Scientist: The target is a DinB-like domain-containing protein from Deinococcus: MLYPDGMTHAERLAQSFLAHRTALTTLLSEIPEESATHAPWDGAMTFISLGDHLDASSRGILAALGGQAPSRDVVPSQTLQEARMRLQDSGQQVTAALTALSDEDFARVVPAFGGRQMPVSQLAELLTAHEAHHKGQMWLMARQVGVKPPFFMSM

The starting design is an 80-residue minibinder: MKYPNEEARLGGELFEAANRLKEPEEIKEVALEILKNLSPEEQEQVVENFLDSYNFFSDSEKAKKLMEKIMEEVLKELNQ

Structure prediction before any mutation:
Amino acid sequence: MLYPDGMTHAERLAQSFLAHRTALTTLLSEIPEESATHAPWDGAMTFISLGDHLDASSRGILAALGGQAPSRDVVPSQTLQEARMRLQDSGQQVTAALTALSDEDFARVVPAFGGRQMPVSQLAELLTAHEAHHKGQMWLMARQVGVKPPFFMSM
Amino acid sequence: MKYPNEEARLGGELFEAANRLKEPEEIKEVALEILKNLSPEEQEQVVENFLDSYNFFSDSEKAKKLMEKIMEEVLKELNQ
Repeated sequence: MLYPDGMTHAERLAQSFLAHRTALTTLLSEIPEESATHAPWDGAMTFISLGDHLDASSRGILAALGGQAPSRDVVPSQTLQEARMRLQDSGQQVTAALTALSDEDFARVVPAFGGRQMPVSQLAELLTAHEAHHKGQMWLMARQVGVKPPFFMSM
Repeated sequence: MKYPNEEARLGGELFEAANRLKEPEEIKEVALEILKNLSPEEQEQVVENFLDSYNFFSDSEKAKKLMEKIMEEVLKELNQ
């Protein structure tokens, strides 16, 4: 399927995901390490653990696209820089994987979280929605630690 | 949502129950009931499926840790 500008559906979804991930890594580069363990409420994820959560979630989807079980990453990031670097790396890999999908790939059903059977198209949309959900949380968290966040996406 | 097998479906039932229950501890009774007639291997698979879903959707680090602990207690209780 092609959009009016000649872009494939896969390229469109990949760019949408990348726009969110890029905004997130940009914000995290502006958060000082002394604020890295800030949580917005008692029991919430911190900047570090939320970064790790997004990284693990996107790597889980990457594994599902490749027909493999997700790798368990049991070593939490120790710094915000470490979490940010992980996010940049997984962002590149996920973007590449999404860009490579054919129209037939999007209809293919794969096992996803919890053993659910999902079309790849639905999984890709869920990934992007999940990223945007947590981006909103991070933008609020930035304000809580006195950081003015950038615009939430590039145009 | 289609499930490929019973363990995935039962994991989904636990996930939906966790979303509806007001007190997290109530999930223990639901899990004991759902898992009581399953083999230990089936029980572990249902729990793994449930936690994988729960961890993806939960915003709460504390709730995720509590849910994992409760499931460990359930598995121990069923296999004493």

Where do they meet?

Colleague: The binder's N-terminus lies along target G115 to Q117. Its third helix faces target F113, L126 and H130, and the residues just beyond reach target W41 to M45, H133 and Q137. Every structure and binding effect here is a computed prediction, with nothing measured.

Scientist: The first trial changes binder residues with S60N and K62E. Is that an upgrade?

Colleague: No, a predicted downgrade. Loop residue S60 rests against target W41, which asparagine only grazes. E62 keeps the backbone hydrogen bond to target G43, but binder D59 loses its bond to target Q137, which may be the cost.

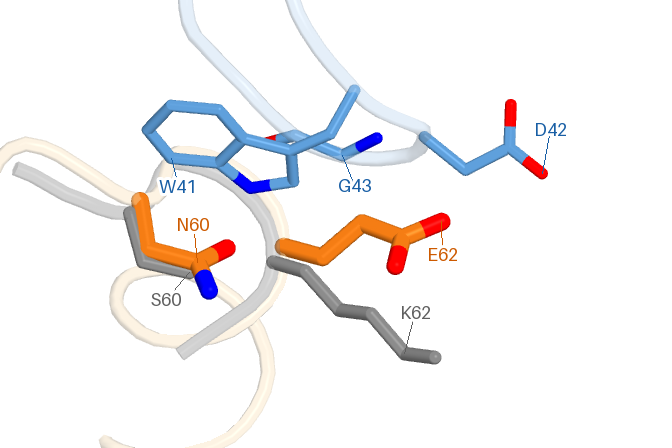
K62E and S60N near target W41, D42 and G43, with old side chains gray, new ones orange and target residues blue. In every panel, a dashed line is a polar contact in that particular model; the text follows the consensus of the predictions, so the two can differ.

Scientist: Is complex formation favoured or disfavoured by Q45K, D52E and N55F?

Colleague: Neither, by prediction, so they are not kept. The longer E52 retains the hydrogen bond to target G114's backbone and reaches target P70. Binder positions 45 and 55, also in helix 3, hardly engage the target before or after.

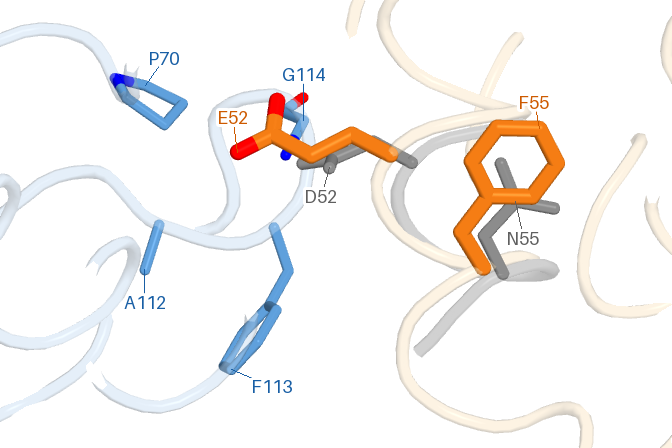
D52E and N55F with target P70, A112, F113 and G114.

Scientist: True or false: N55T, F56A and F57V would boost affinity.

Colleague: False; predicted affinity falls sharply, with no reliable placement of the binder. F56 normally nestles among target S57, F113, L126 and H130, while F57 leans on F113. Shrinking both rings probably leaves that largely hydrophobic patch unfilled.

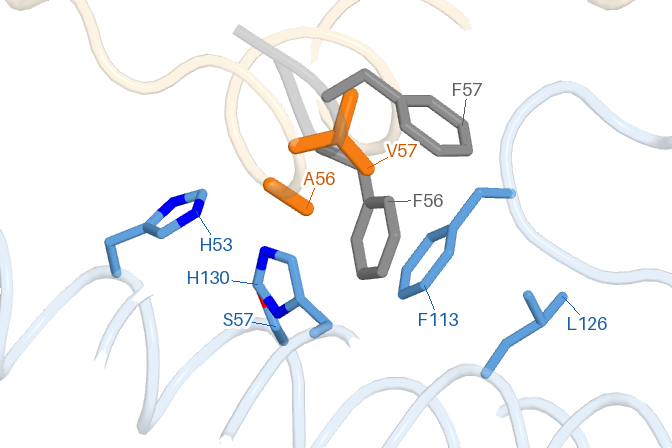
F56A and F57V with target H53, S57, F113, L126 and H130.

Scientist: Would ordering P4T, S53L and D59H give me a better binder?

Colleague: No, a much worse one is predicted, with no trustworthy complex. In the running best, P4 lies against target G115 and Q117, S53 hydrogen-bonds to target R116, and D59 to target H133 and Q137. Leucine cannot make serine's side-chain bond, but any of these changes could be responsible.

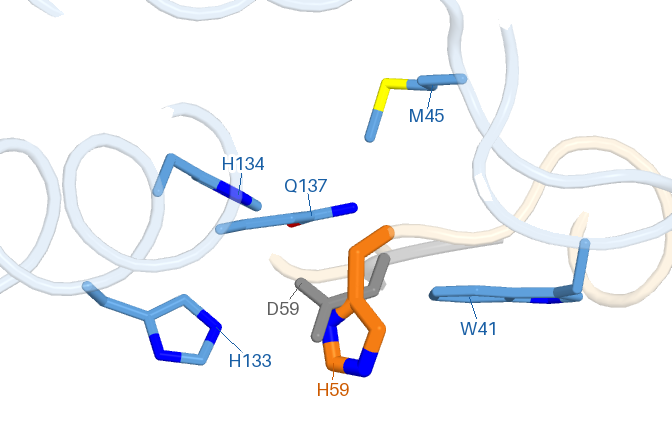
D59H with target W41, M45, H133, H134 and Q137.

Scientist: Does the A8S, S60H variant hold onto the target as well as before?

Colleague: No, it is expected to hold less well. S8, in helix 1, adds a hydrogen bond to target G115's backbone, while H60 leaves target W41 for G43. As with asparagine, a larger residue may fit this loop poorly.

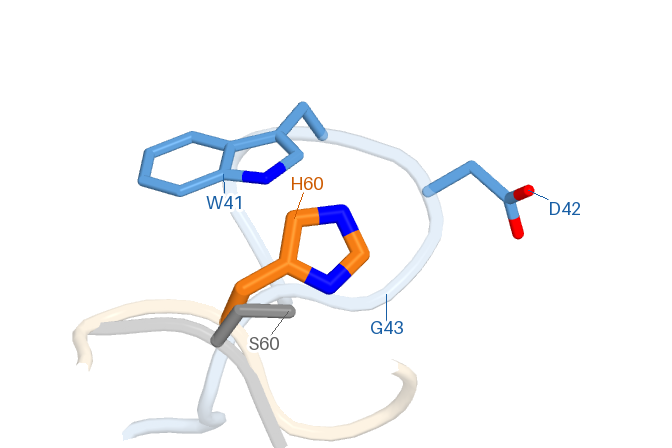
S60H with target W41, D42 and G43.

Scientist: Can F56H with F57L out-bind the running best?

Colleague: No, it is predicted to fall far short, and its position on the target is uncertain. Histidine keeps a ring but is smaller and more polar, which may not suit target F113 and L126. Leucine also removes the neighbouring ring.

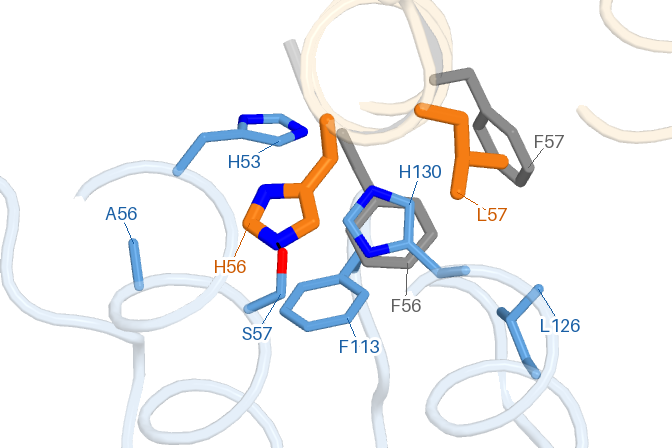
F56H and F57L with target H53, S57, F113, L126 and H130.

Scientist: Is P4R with D59M an upgrade?

Colleague: No, a large predicted downgrade. R4 finds no steady partner, and M59 touches target H133 without aspartate's hydrogen bonds. The binder shifts, its N-terminus picking up target Q68 and A69, perhaps because both former anchors are gone.

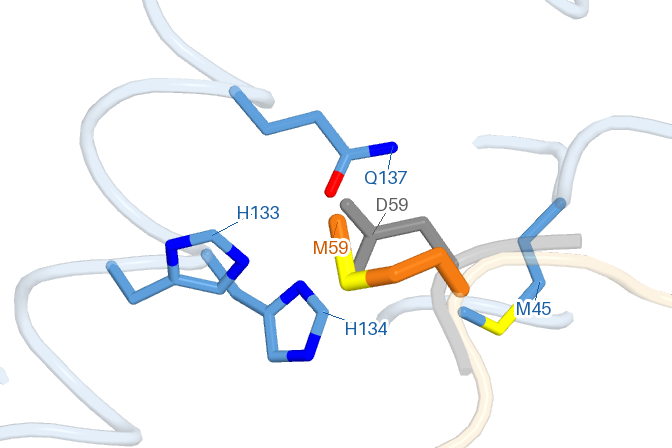
D59M with target M45, H133, H134 and Q137.

Scientist: Do N55Q, F57W and E61V favour complex formation?

Colleague: They strongly disfavour it in the prediction. Q55 stays peripheral and V61 keeps the old contacts, but W57 moves from target F113 to L126. Binder S53 and F56 lose their hydrogen bonds to target R116 and H130, so the bulkier ring may unsettle helix 3.

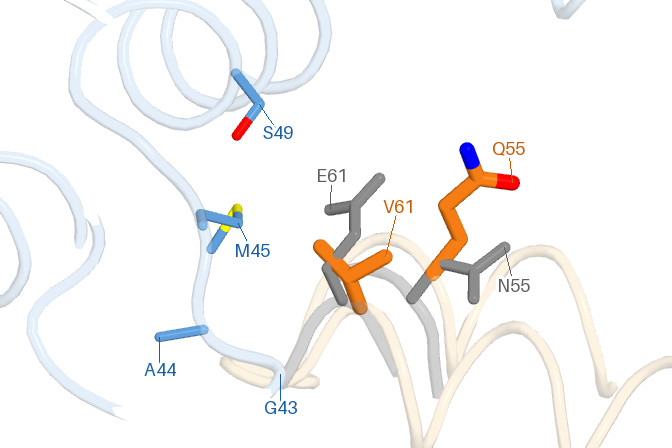
E61V and N55Q with target G43, A44, M45 and S49.

Scientist: True or false: F15W and F57I would raise affinity.

Colleague: False; computed affinity drops steeply, and no dependable binding arrangement emerges. F15, in helix 1, only brushes target R116, while F57 sits against target F113. Branched isoleucine may replace a flat ring poorly, or tryptophan may disturb the binder's fold.

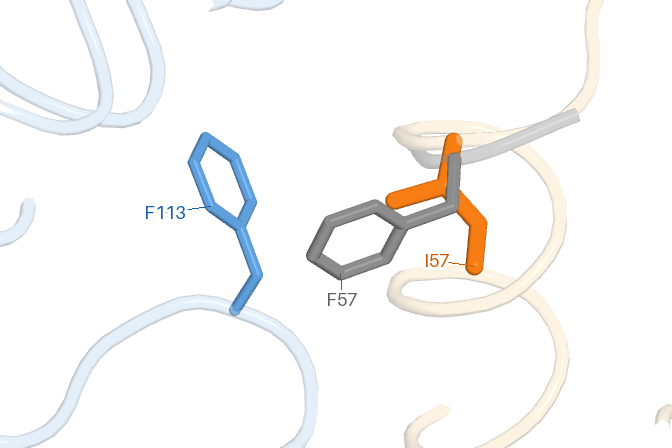
F57I with target F113.

Scientist: Would ordering N55Q, F56N and D59K get me a better binder?

Colleague: No, a far worse one by prediction, with no convincing docking. Asparagine offers a small polar group to the target's hydrophobic patch, and lysine reverses the charge beside target H133 and Q137. Either could plausibly disrupt the interface.

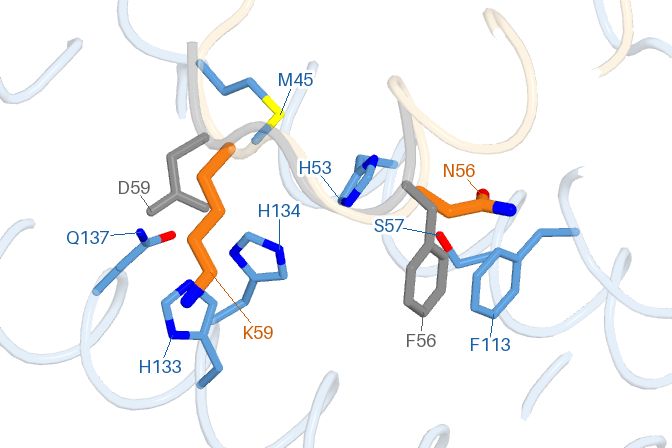
F56N and D59K, laid onto the earlier design's pose, with target F113, H133 and Q137.

Scientist: Does the N55D, D59E variant hold on as well as the running best?

Colleague: No, its predicted hold is weaker. E59 preserves the hydrogen bonds to target H133 and Q137, and D55 still just skims target H53. Binder M1 loses target M118, but the contacts offer no clear explanation.

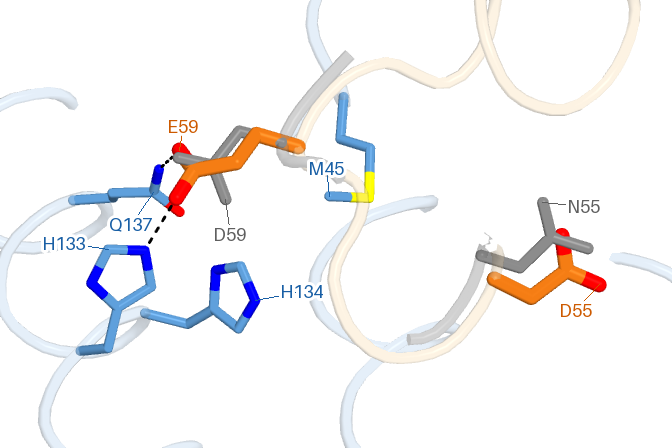
D59E and N55D with target M45, H133, H134 and Q137.

Scientist: Can S60G with E61D out-bind the running best?

Colleague: Yes, it is predicted to, and becomes the running best. G60 trades packing on target W41 for light contact with W41 and G43 to M45. The shorter D61, in helix 4, adds a hydrogen bond to target S49. Binder D59 gives up its bond to target H133 but pairs backbones with M45, and binder E48 gains a salt bridge to target R72. Glycine's flexibility may let the loop settle closer, though neither change is isolated.

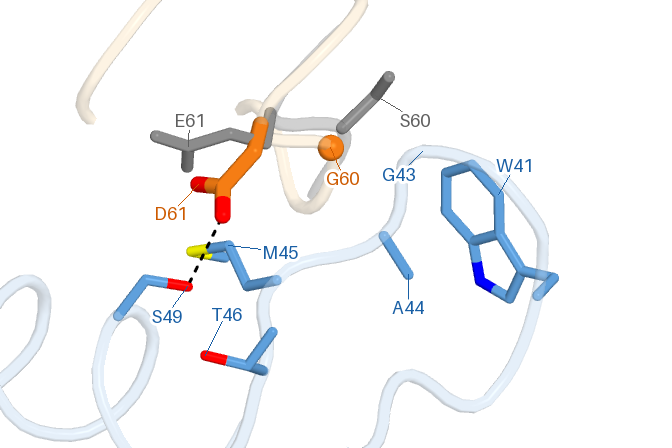
E61D and S60G with target W41, G43, A44, M45 and S49.

Scientist: Are M1A, N49I and F57Y an upgrade on that?

Colleague: No, a predicted downgrade. Contacts with target R116, G114 and F113, respectively, fade or vanish. Hydrogen bonds to target R116 and Q137 also go, and binder K2 approaches R116, where like charges may repel.

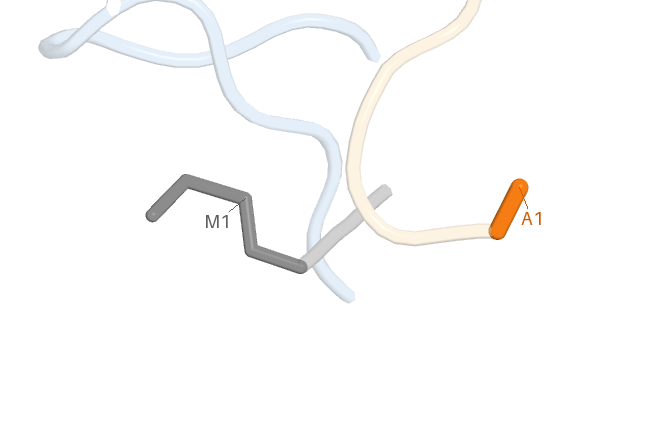
M1A, with the old binder laid onto the new pose and no target residue close enough to draw.

Scientist: Is complex formation favoured or disfavoured by P4A, D52E and D61E?

Colleague: Favoured, by prediction, making this the running best. Unlike proline, A4 has a backbone NH, which may explain its new backbone bond to target G115. E52 now hydrogen-bonds to the backbone of target F113 as well as G114. Binder F56 gains target I61, while F57 leaves F113. Restoring E61 drops the bond to target S49, so that appears dispensable. D52E was also in an earlier tie, so it cannot take sole credit.

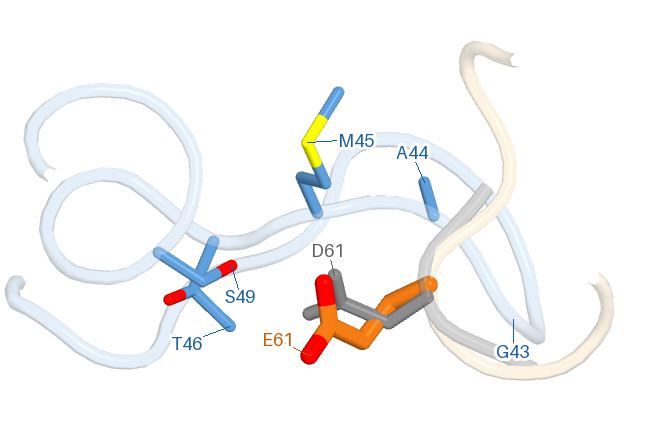
D61E with target G43, A44, M45 and S49.

Scientist: True or false: F15V and F56W would boost affinity.

Colleague: False; predicted affinity falls a long way. V15 remains marginal to the interface. W56 keeps most of phenylalanine's neighbours but loses target L126 and the backbone hydrogen bond to H130, suggesting the larger ring seats poorly.

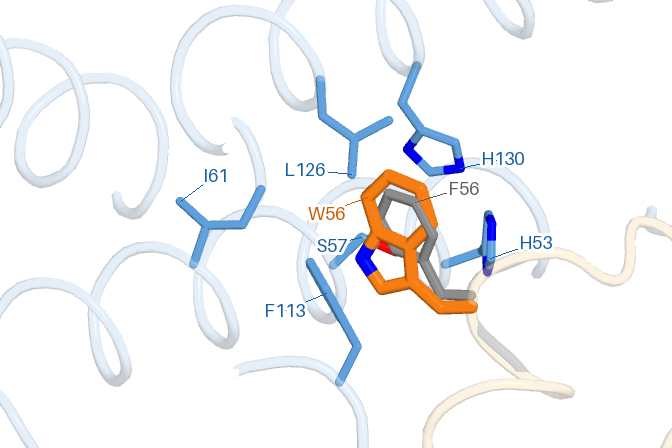
F56W with target S57, I61, F113, L126 and H130.

Scientist: Would ordering E52S, F56W and E61L give me a better binder?

Colleague: No, a worse one is expected. S52, presumably too short, loses the hydrogen bonds to target F113 and G114. W56 again misses target L126, and now I61 too, while L61 keeps the old contacts. The drop is smaller than in the previous trial, hinting that F15V contributed there.

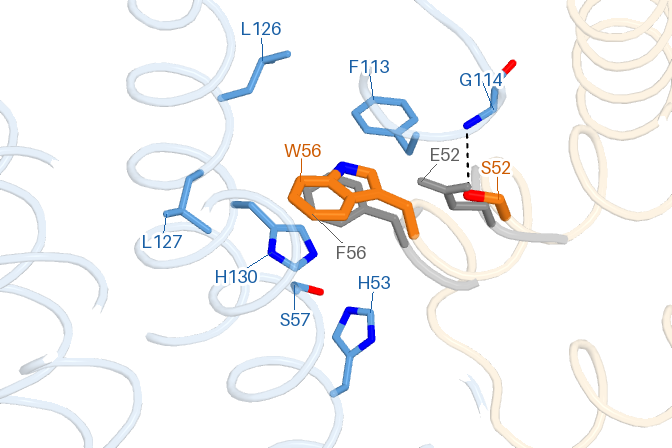
F56W and E52S with target S57, F113, G114, L126 and H130.

Scientist: Does the E52Q, D59F variant hold on as well as the running best?

Colleague: No, its modelled hold is much weaker. Neutral Q52 keeps the bond to target G114 but loses F113. F59 has no lasting contact, and its ring cannot replace aspartate's hydrogen bond to target Q137.

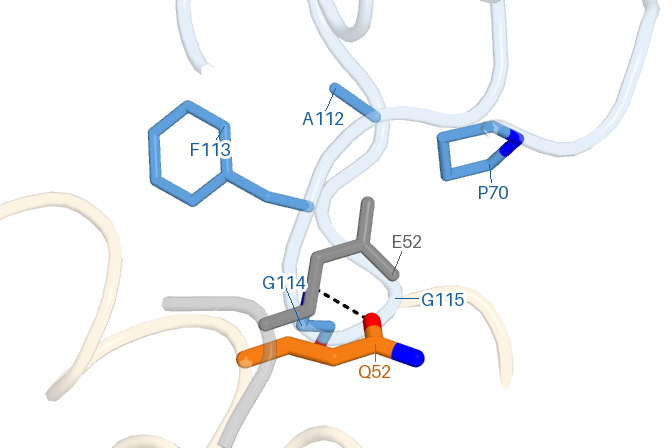
E52Q with target P70, A112, F113, G114 and G115.

Scientist: Which design comes out best overall?

Colleague: The one carrying P4A, D52E and S60G, predicted to bind far better than the start, with a confidently modelled interface: MKYANEEARLGGELFEAANRLKEPEEIKEVALEILKNLSPEEQEQVVENFLESYNFFSDGEKAKKLMEKIMEEVLKELNQ

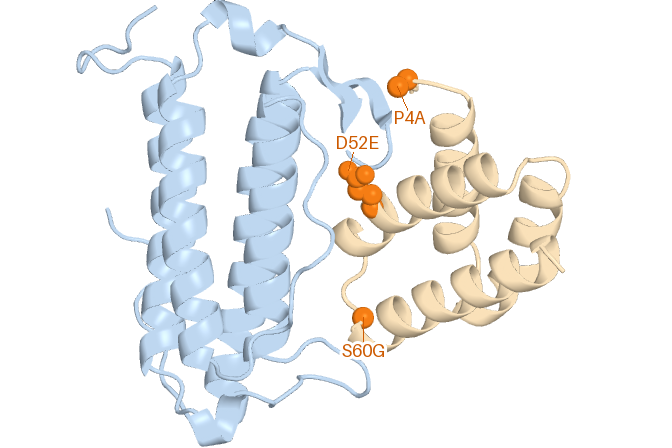
The final complex, with the target pale blue, the binder pale orange and side chains that differ from the start as orange spheres.

Scientist: What does this target want from a binder?

Colleague: The predictions favour phenylalanine at binder position 56, among target S57, I61, F113, L126 and H130. Around it, they favour glutamate at 52 for the target's F113 and G114 backbone, serine at 53 for target R116, and aspartate at 59 for target Q137. Alanine at 4 and glycine at 60 appear to help the binder lie close to the target's backbone. Binder positions 61 and 62 hydrogen-bond to target G43 through their own backbone, whichever side chains were tried.

The predictions argue against replacing F56, D59 or F57, even though F57 ends without a steady target contact, and against enlarging position 60. Every trial combines changes, so these preferences are inferences from recurring patterns.